# Substitutions in a minibinder against a DUF2750 protein

The starting design is a 67-residue minibinder that sets a four-stranded sheet against its target, a DUF2750 domain-containing protein from Alteromonadaceae.

Target sequence: MLDNDSIHTVTQMREKDAIWILKDDDGCVMLTTDEEDGVPVWSSQEQAVAWTSDDWSHCEPLSINVETWLKKWTVGLMQDQLVIMLNPSEFQEEGVVTSPEAFAEALTK

Starting design: MRFIWYANDDDDTIYFLRVEEDDDGRILRAYYFSDEDIENPVEISPEEARRLLASGLFDFIYRYRRR

Here is the predicted structure of the unmutated complex.
Amino acid sequence: MLDNDSIHTVTQMREKDAIWILKDDDGCVMLTTDEEDGVPVWSSQEQAVAWTSDDWSHCEPLSINVETWLKKWTVGLMQDQLVIMLNPSEFQEEGVVTSPEAFAEALTK
Amino acid sequence: MRFIWYANDDDDTIYFLRVEEDDDGRILRAYYFSDEDIENPVEISPEEARRLLASGLFDFIYRYRRR
């Protein structure tokens, strides 16, 4: 269940046709929590870049269009049992955790 | 260890190739399946994975390091 802030974030991704992630030399940046590994995502380049302070200063932003995410990323993330972490920030370091399936459903609405 | 996803978007079907590499870039294992049969990935040899990648039909999607 996505709260209103998360719905707004996903709506922006849909409107801009862009899901922002961070990459480093090893590929897509993933975060590890006590319970799971997940991919952090943002609705804007600026929000992704804002997260690149300190330990993450070596990362670069990359945008993925919605169609590519739905058709290809969603499949891989489901197969690898990875979660989506919506809009991590210094105030919410893991963002809002959701499944690849729920995120994909929200992207299509 | 790194995990790398590729896709071959062929007409109405997308074929996926998932490659597991060690830190030296050697392929350790690979899996192949279509979007019509996601629950039945077929393990293929590193040699077959390299042949598929050399075909030019598979495009990179993303890569990540295992936790």

The binder's first three strands and a loop lie against a helical stretch of the target, from Lys71 to Asp80. Strand 4 touches the same stretch and also runs along the target loop containing Asp26, Cys28 and Met30.

Every structure here, and every gain, loss or lack of effect, is a computational estimate rather than a measurement. Each variant is made from and compared with the working design, the best so far, which is initially the starting design. Substitutions are always in the binder.

## 1. Arg2→Asn and Tyr64→Phe

Arg2, on strand 1, rests against target Asp26. Tyr64, on strand 4, touches target Met30 and Leu82 and hydrogen-bonds to Asp80. Per the model, the pair probably does not alter affinity, and it is not kept.

Asn2 has no stable contact. Phe64 loses target Asp80 but keeps Met30 and Leu82 and reaches Asp37. The hydroxyl seems dispensable here, although contacts also shift elsewhere.

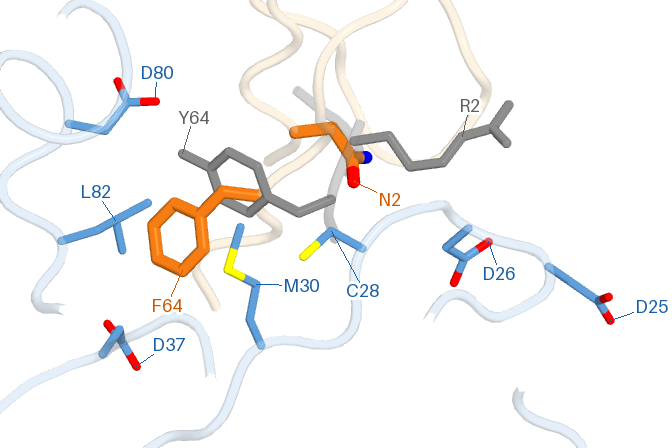
Tyr64→Phe and Arg2→Asn near target Asp26, Met30, Asp80 and Leu82, with old side chains gray, new ones orange and target residues blue. Dashes in these pictures mark polar contacts in a single prediction; the description keeps to bonds found in a majority of the models.

## 2. Ile38→Thr

Ile38, in a loop, lies against target Val75 and Gln79, and its backbone hydrogen-bonds to Gln79. Given threonine, the model expects unaltered binding, so the working design stands.

Thr38 gives up the packing but keeps the backbone bond, which may matter more.

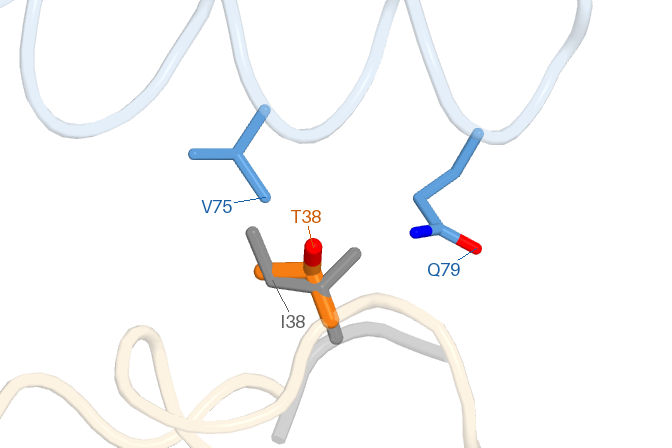
Ile38→Thr beside target Val75 and Gln79.

## 3. Tyr64→Lys

Lysine replaces the ring that spans target Met30, Asp80 and Leu82. With it installed, the design is predicted to be a far inferior binder and is set aside.

The model finds no reliable placement for this variant. Lysine could in principle pair with target Asp80, but its slim, flexible chain may cover the neighboring nonpolar surface poorly.

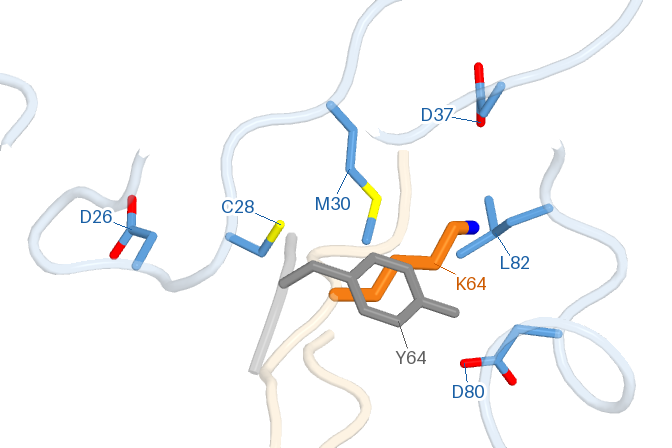
Tyr64→Lys near target Met30, Asp80 and Leu82.

## 4. Tyr62→Arg and Tyr64→Arg

On strand 4, Tyr62 touches target Trp73 and hydrogen-bonds to the Leu77 backbone, while Tyr64 meets target Met30, Asp80 and Leu82. When both arginines are introduced, the modelled complex is much weaker, and neither is kept.

The binding geometry is too uncertain to assign contacts. Replacing both rings with charges probably suits this largely hydrophobic patch badly.

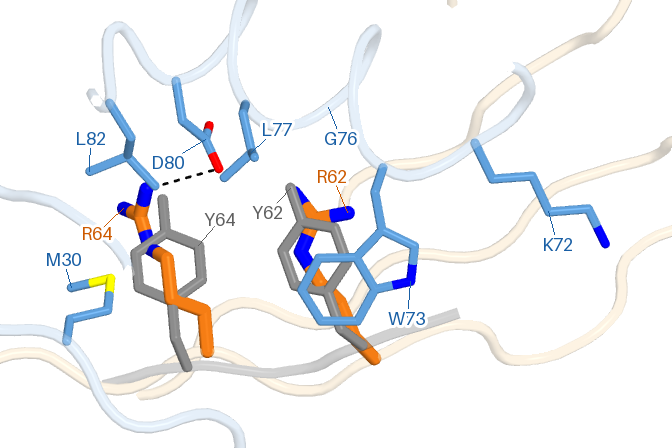
Tyr62→Arg and Tyr64→Arg near target Met30, Trp73, Leu77 and Asp80.

## 5. Ile38→Gln and Arg67→Tyr

Ile38 contacts target Val75 and Gln79, whereas the binder's terminal Arg67 only grazes target Thr32. These substitutions have a neutral influence on predicted binding and are not adopted.

Gln38 retains target Val75 and the backbone bond to Gln79, and Tyr67 merely brushes target Asp26. Both positions appear to allow some variety.

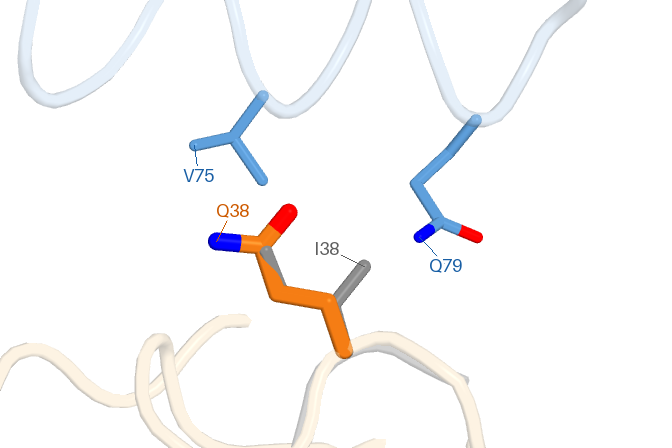
Ile38→Gln beside target Val75 and Gln79.

## 6. Phe16→Met and Arg63→Lys

Phe16, on strand 2, covers target Lys72 and Val75. Arg63, on strand 4, touches target Asp26 and Gly27 and pairs backbone to backbone with Cys28. Per the model, the changes probably lower affinity, so both are dropped.

Lys63 preserves arginine's contacts. Met16 reaches only target Val75, and binder Asp9 loses its salt bridge to target Lys72. A looser hold on that lysine is a plausible cause, though neither substitution is tested alone.

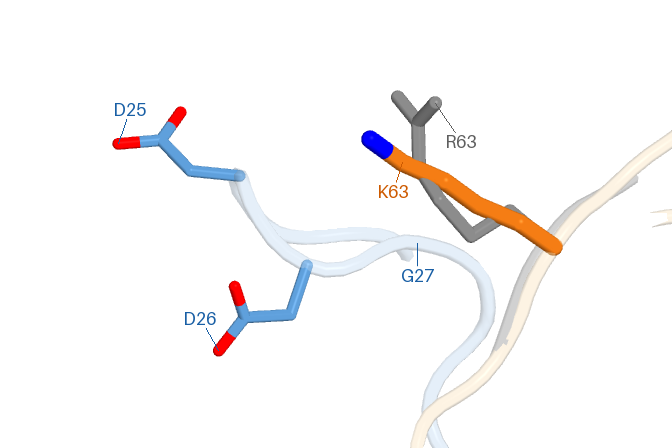
Arg63→Lys beside target Asp25, Asp26 and Gly27.

## 7. Arg63→Tyr and Arg65→Leu

Both arginines touch target Asp26 from strand 4, and Arg65 forms a salt bridge with it. Given these replacements, the model expects diminished binding, and the arginines stay.

Tyr63 still meets target Asp26 and Gly27 but loses the backbone bond to Cys28, while Leu65 makes no lasting contact. Removing positive charge beside an acidic loop and loosening the backbone pairing may both contribute.

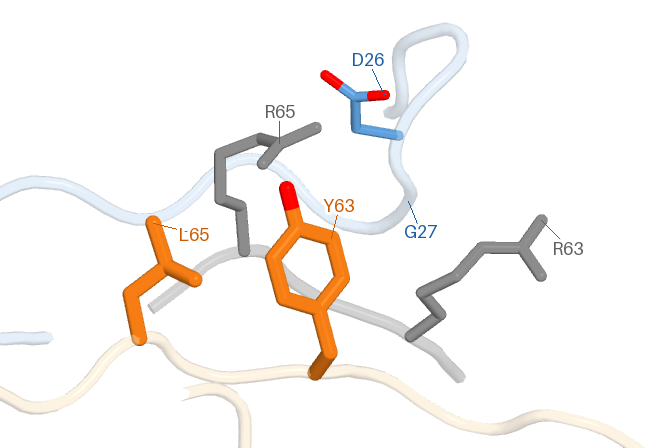
Arg63→Tyr and Arg65→Leu beside target Asp26 and Gly27.

## 8. Phe3→Val and Tyr64→Arg

Phe3, on strand 1, has no persistent target contact; Tyr64 sits against target Met30, Asp80 and Leu82. With both changes installed, the design is predicted to be an equivalent binder and is not carried forward.

Val3 skims target Asp80. Arg64 keeps tyrosine's packing partners and forms a salt bridge with target Asp80, while binder Tyr62 gains contacts along the helix. Arginine's flat guanidinium group may mimic a ring better than lysine can, at least in this combination.

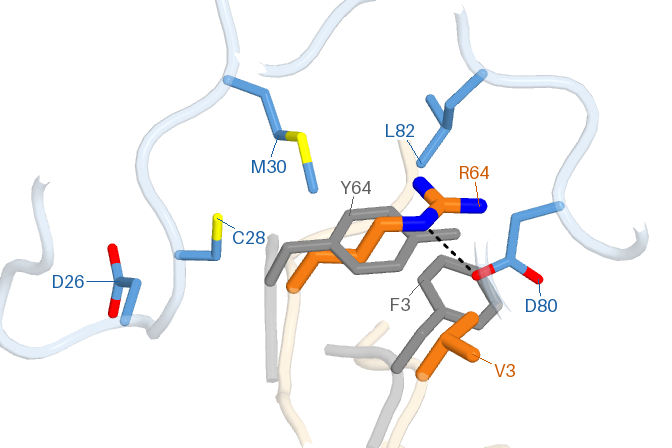
Tyr64→Arg and Phe3→Val near target Met30, Asp80 and Leu82.

## 9. Ala7→Ser and Val19→Ala

Ala7, on strand 1, touches target Lys72; Val19, on strand 2, makes no regular contact with the target. When the pair is introduced, the computed complex is tighter, and this variant becomes the working design.

Ser7 keeps the packing and adds a hydrogen bond to target Lys72, and binder Arg66 now touches target Leu82. Ala19 remains off the interface. The new hydrogen bond is a reasonable explanation, but an indirect effect of Ala19 cannot be excluded.

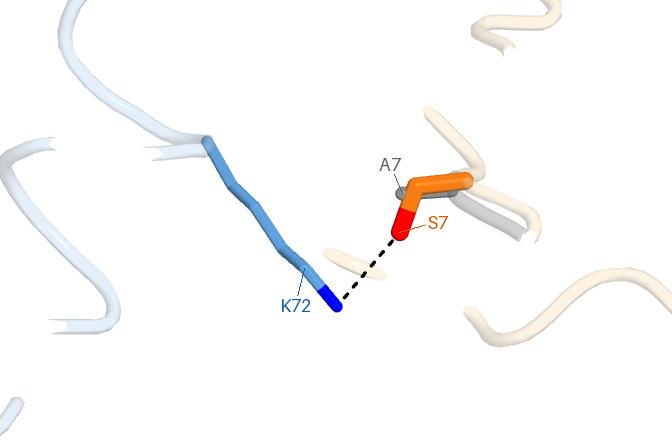
Ala7→Ser beside target Lys72.

## 10. Tyr62→Arg and Tyr64→Arg

In the new working design, Tyr62 contacts target Trp73, Gly76 and the Leu77 backbone, and Tyr64 still meets target Met30, Asp80 and Leu82. Arginine at both positions strongly disfavors predicted binding, so the tyrosines remain.

As in variant 4, no dependable bound arrangement emerges. The changes at binder positions 7 and 19 apparently cannot offset the loss of both rings.

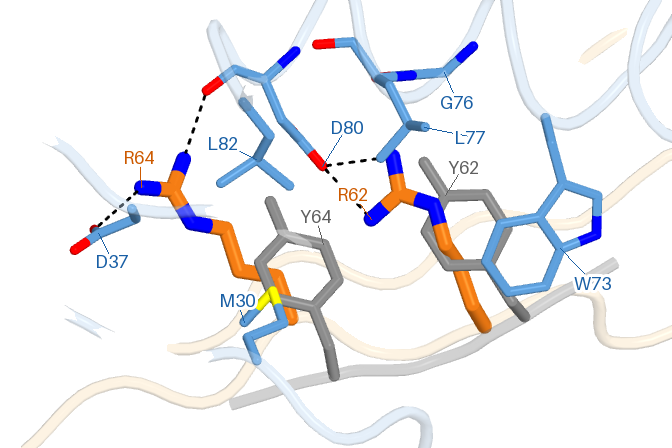
Tyr62→Arg and Tyr64→Arg near target Met30, Trp73, Gly76 and Leu82.

## 11. Phe16→Leu and Arg63→Leu

Phe16 lies over target Lys72 and Val75, and Arg63 contacts target Asp26 and Cys28. Per the model, the leucines probably lower affinity a great deal, and they are discarded.

Leu63 maintains the loop contacts, but Leu16 loses target Lys72. Binder Ile38 also loses its backbone bond to target Gln79, and binder Ile61 and Arg66 part from target Trp73 and Leu82, respectively. The Phe16 ring may help seat the whole sheet.

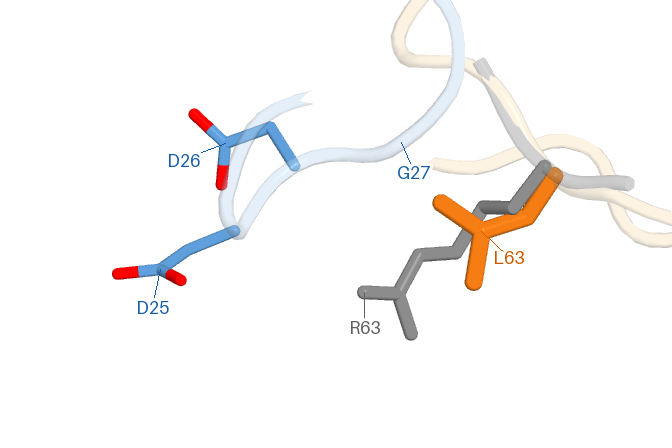
Arg63→Leu beside target Asp25, Asp26 and Gly27.

## 12. Phe33→Trp

Phe33, on strand 3, rests on target Val75 and Gln79. Given tryptophan, the model expects greatly diminished binding, and phenylalanine is retained.

Trp33 touches only target Gln79, whose hydrogen bond with the binder's Ile38 backbone disappears. The larger ring probably fits poorly and disturbs the nearby binder loop.

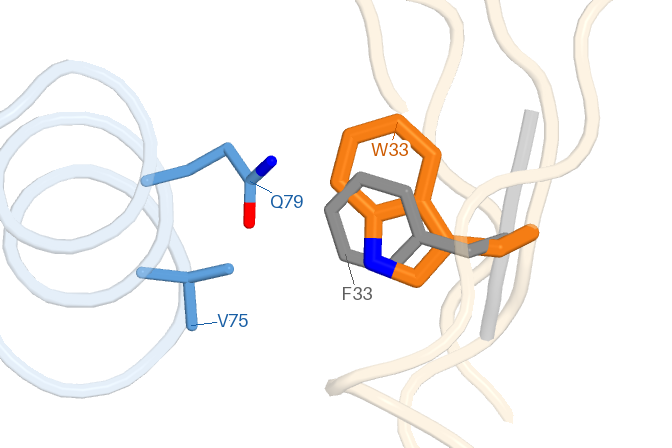
Phe33→Trp beside target Val75 and Gln79.

## 13. Phe16→Val and Arg63→Leu

This variant replaces the ring over target Lys72 and Val75 and the arginine beside target Asp26 and Cys28. With both substitutions installed, the design is predicted to be a much poorer binder and is not kept.

The model cannot place it with confidence. Variant 11 differs only at position 16 and does find a placement, which suggests that valine is too short to support the contact with the helix.

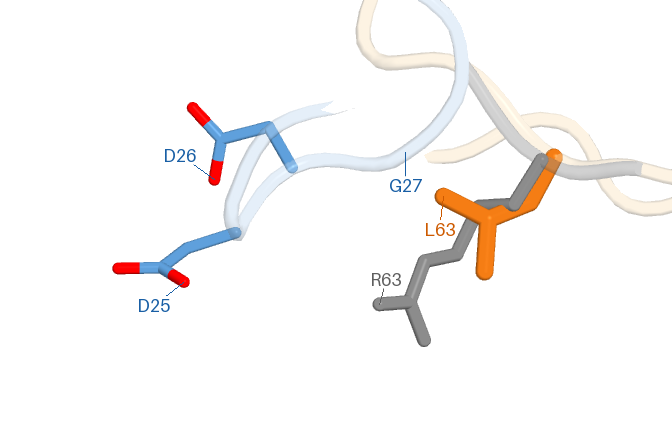
Arg63→Leu with target Asp25, Asp26 and Gly27.

## 14. Arg2→Thr and Ser7→Tyr

In the working design, Arg2 forms a salt bridge with target Asp26, and Ser7 hydrogen-bonds to target Lys72. When threonine and tyrosine are introduced, the modelled complex is far weaker, and the working design stands.

Thr2 disengages. Tyr7 still touches and hydrogen-bonds to target Lys72, but that lysine's salt bridge with binder Asp9 is lost, as is the contact of binder Arg66 with target Leu82. Crowding around the lysine and the lost charge at position 2 could both matter.

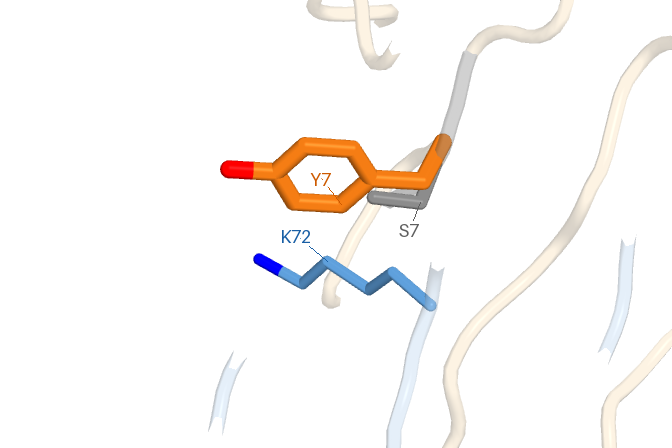
Ser7→Tyr beside target Lys72.

## 15. Tyr62→Phe

Tyr62 lies against target Trp73 and Gly76 and hydrogen-bonds to the Leu77 backbone. Phenylalanine here favors predicted binding, and the variant becomes the working design.

Phe62 keeps target Trp73 and Gly76 and trades the hydrogen bond for packing against Leu77. Binder Ile38 gains packing against target Gln79, while binder Arg66 leaves target Leu82. Burying a hydroxyl at this nonpolar site may cost more in lost hydration than its hydrogen bond repays.

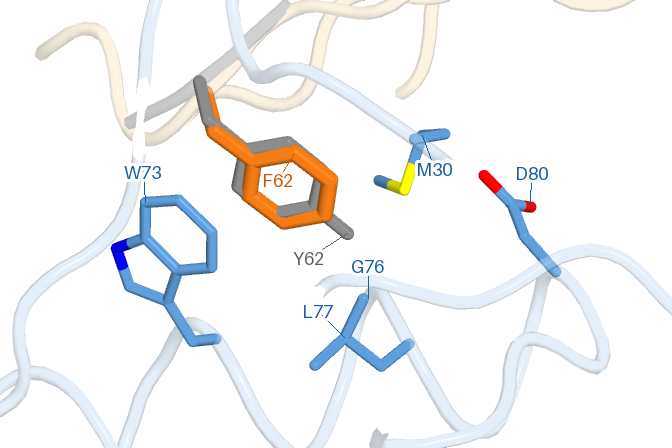
Tyr62→Phe among target Trp73, Gly76 and Leu77.

## 16. Ile38→Gly and Tyr64→Arg

Ile38 holds target Val75 and Gln79, and Tyr64 spans target Met30, Asp80 and Leu82. Per the model, this pair probably reduces affinity sharply, so it is dropped.

Gly38 loses all stable contact, including the backbone bond. Arg64 keeps target Met30 and Leu82 but pairs with Asp37 instead of Asp80, and binder Arg66 loses its own salt bridge to target Asp37. Since variant 8 tolerates Arg64, a more flexible loop is one suspect; competition between the arginines is another.

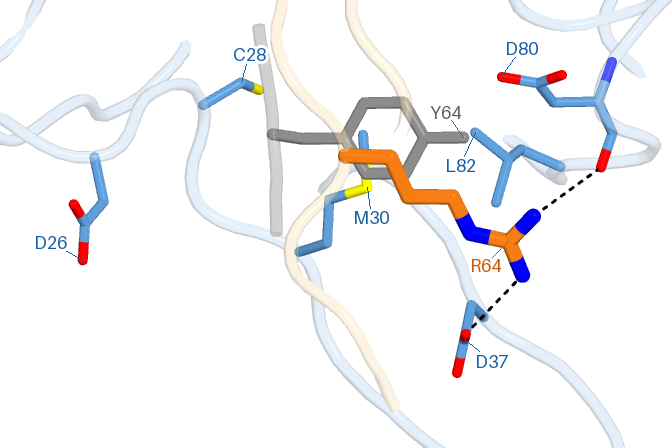
Tyr64→Arg near target Met30, Asp37, Asp80 and Leu82.

## 17. Ile38→Thr and Arg63→Ser

Ile38 touches target Val75 and Gln79, while Arg63 now hydrogen-bonds to the target backbone at Asp25, Asp26 and Cys28. Given both substitutions, the model expects essentially unchanged binding, and neither is adopted.

Thr38 keeps its backbone bond to target Gln79. Ser63 retains the bonds to target Asp26 and Cys28, and binder Arg2 gains one to the same aspartate's backbone. Both sites seem to rely largely on backbone interactions.

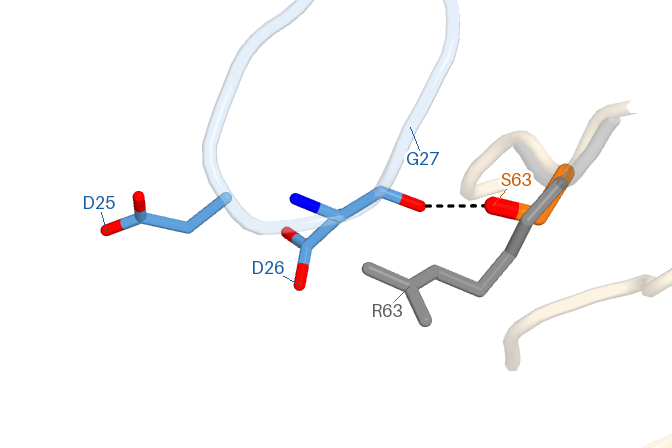
Arg63→Ser beside target Asp25, Asp26 and Gly27.

## 18. Tyr31→Phe

Tyr31, on strand 3, has no sustained contact with the target. With phenylalanine installed, the design is predicted to be an equivalent binder, so tyrosine stays.

Phe31 is also off the interface, which probably explains why the hydroxyl makes little difference.

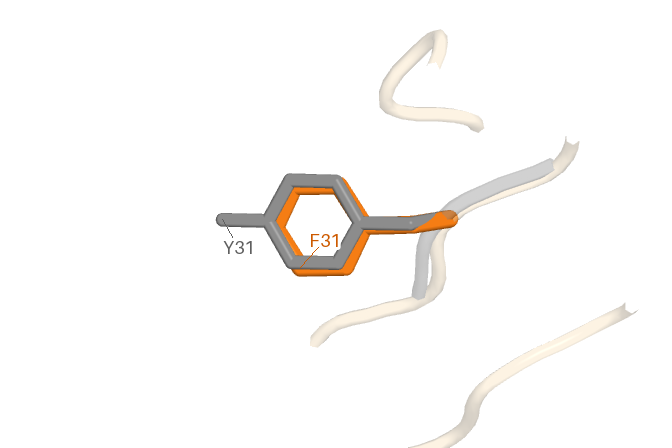
Tyr31→Phe, with no target residue near enough to be drawn.

## 19. Trp5→Tyr and Phe62→Arg

Trp5, on strand 1, covers target Gly76, Gln79 and Asp80 and hydrogen-bonds to the aspartate. Phe62 touches target Trp73, Gly76 and Leu77. When the pair is introduced, the computed complex is much weaker, and it is not kept.

The binder shifts: Tyr5 has no firm contact, Arg62 retains only target Trp73, and binder Arg63 loses its bonds to target Asp25 and Asp26. The original rings probably fill the space above target Gly76, though their separate contributions are unresolved.

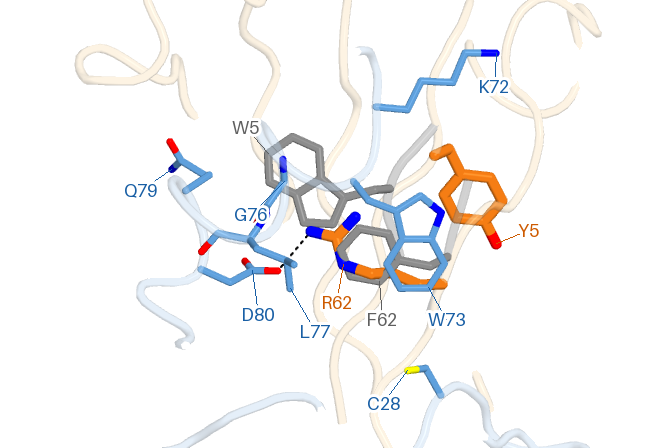
Phe62→Arg and Trp5→Tyr near target Trp73, Gly76, Gln79 and Asp80.

## The final design

The best design is variant 15, which carries Ala7→Ser, Val19→Ala and Tyr62→Phe. It is predicted to bind far better than the start, with a confidently modelled interface.

Final sequence: MRFIWYSNDDDDTIYFLRAEEDDDGRILRAYYFSDEDIENPVEISPEEARRLLASGLFDFIFRYRRR

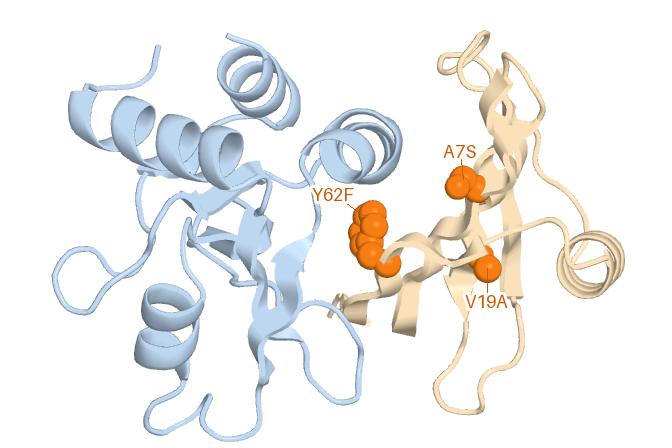
The whole final complex, with the target pale blue, the binder pale orange and the side chains that differ from the start as orange spheres.

## What this target wants

The predictions favor an aromatic binder face, made of Trp5, Phe16, Phe33 and Phe62, against the target's helical stretch. Single substitutions support phenylalanine over tryptophan at 33 and over tyrosine at 62; the evidence at 5 and 16 comes from paired changes. Binder position 64 suits a broad side chain over target Met30 and Leu82, either tyrosine or phenylalanine, with arginine tolerated in only one combination.

Around that face, the predictions favor binder Ser7 and Asp9 as partners for target Lys72, and positive charge such as binder Arg65 near target Asp26. Binder positions 38 and 63 can accept small polar residues when their backbone bonds to target Gln79 and Cys28 survive.

The computed results argue against lysine at binder position 64. Less directly, because these come in pairs, they also argue against arginine at 62, nonaromatic residues at 16, tyrosine at 5 or 7, and glycine at 38.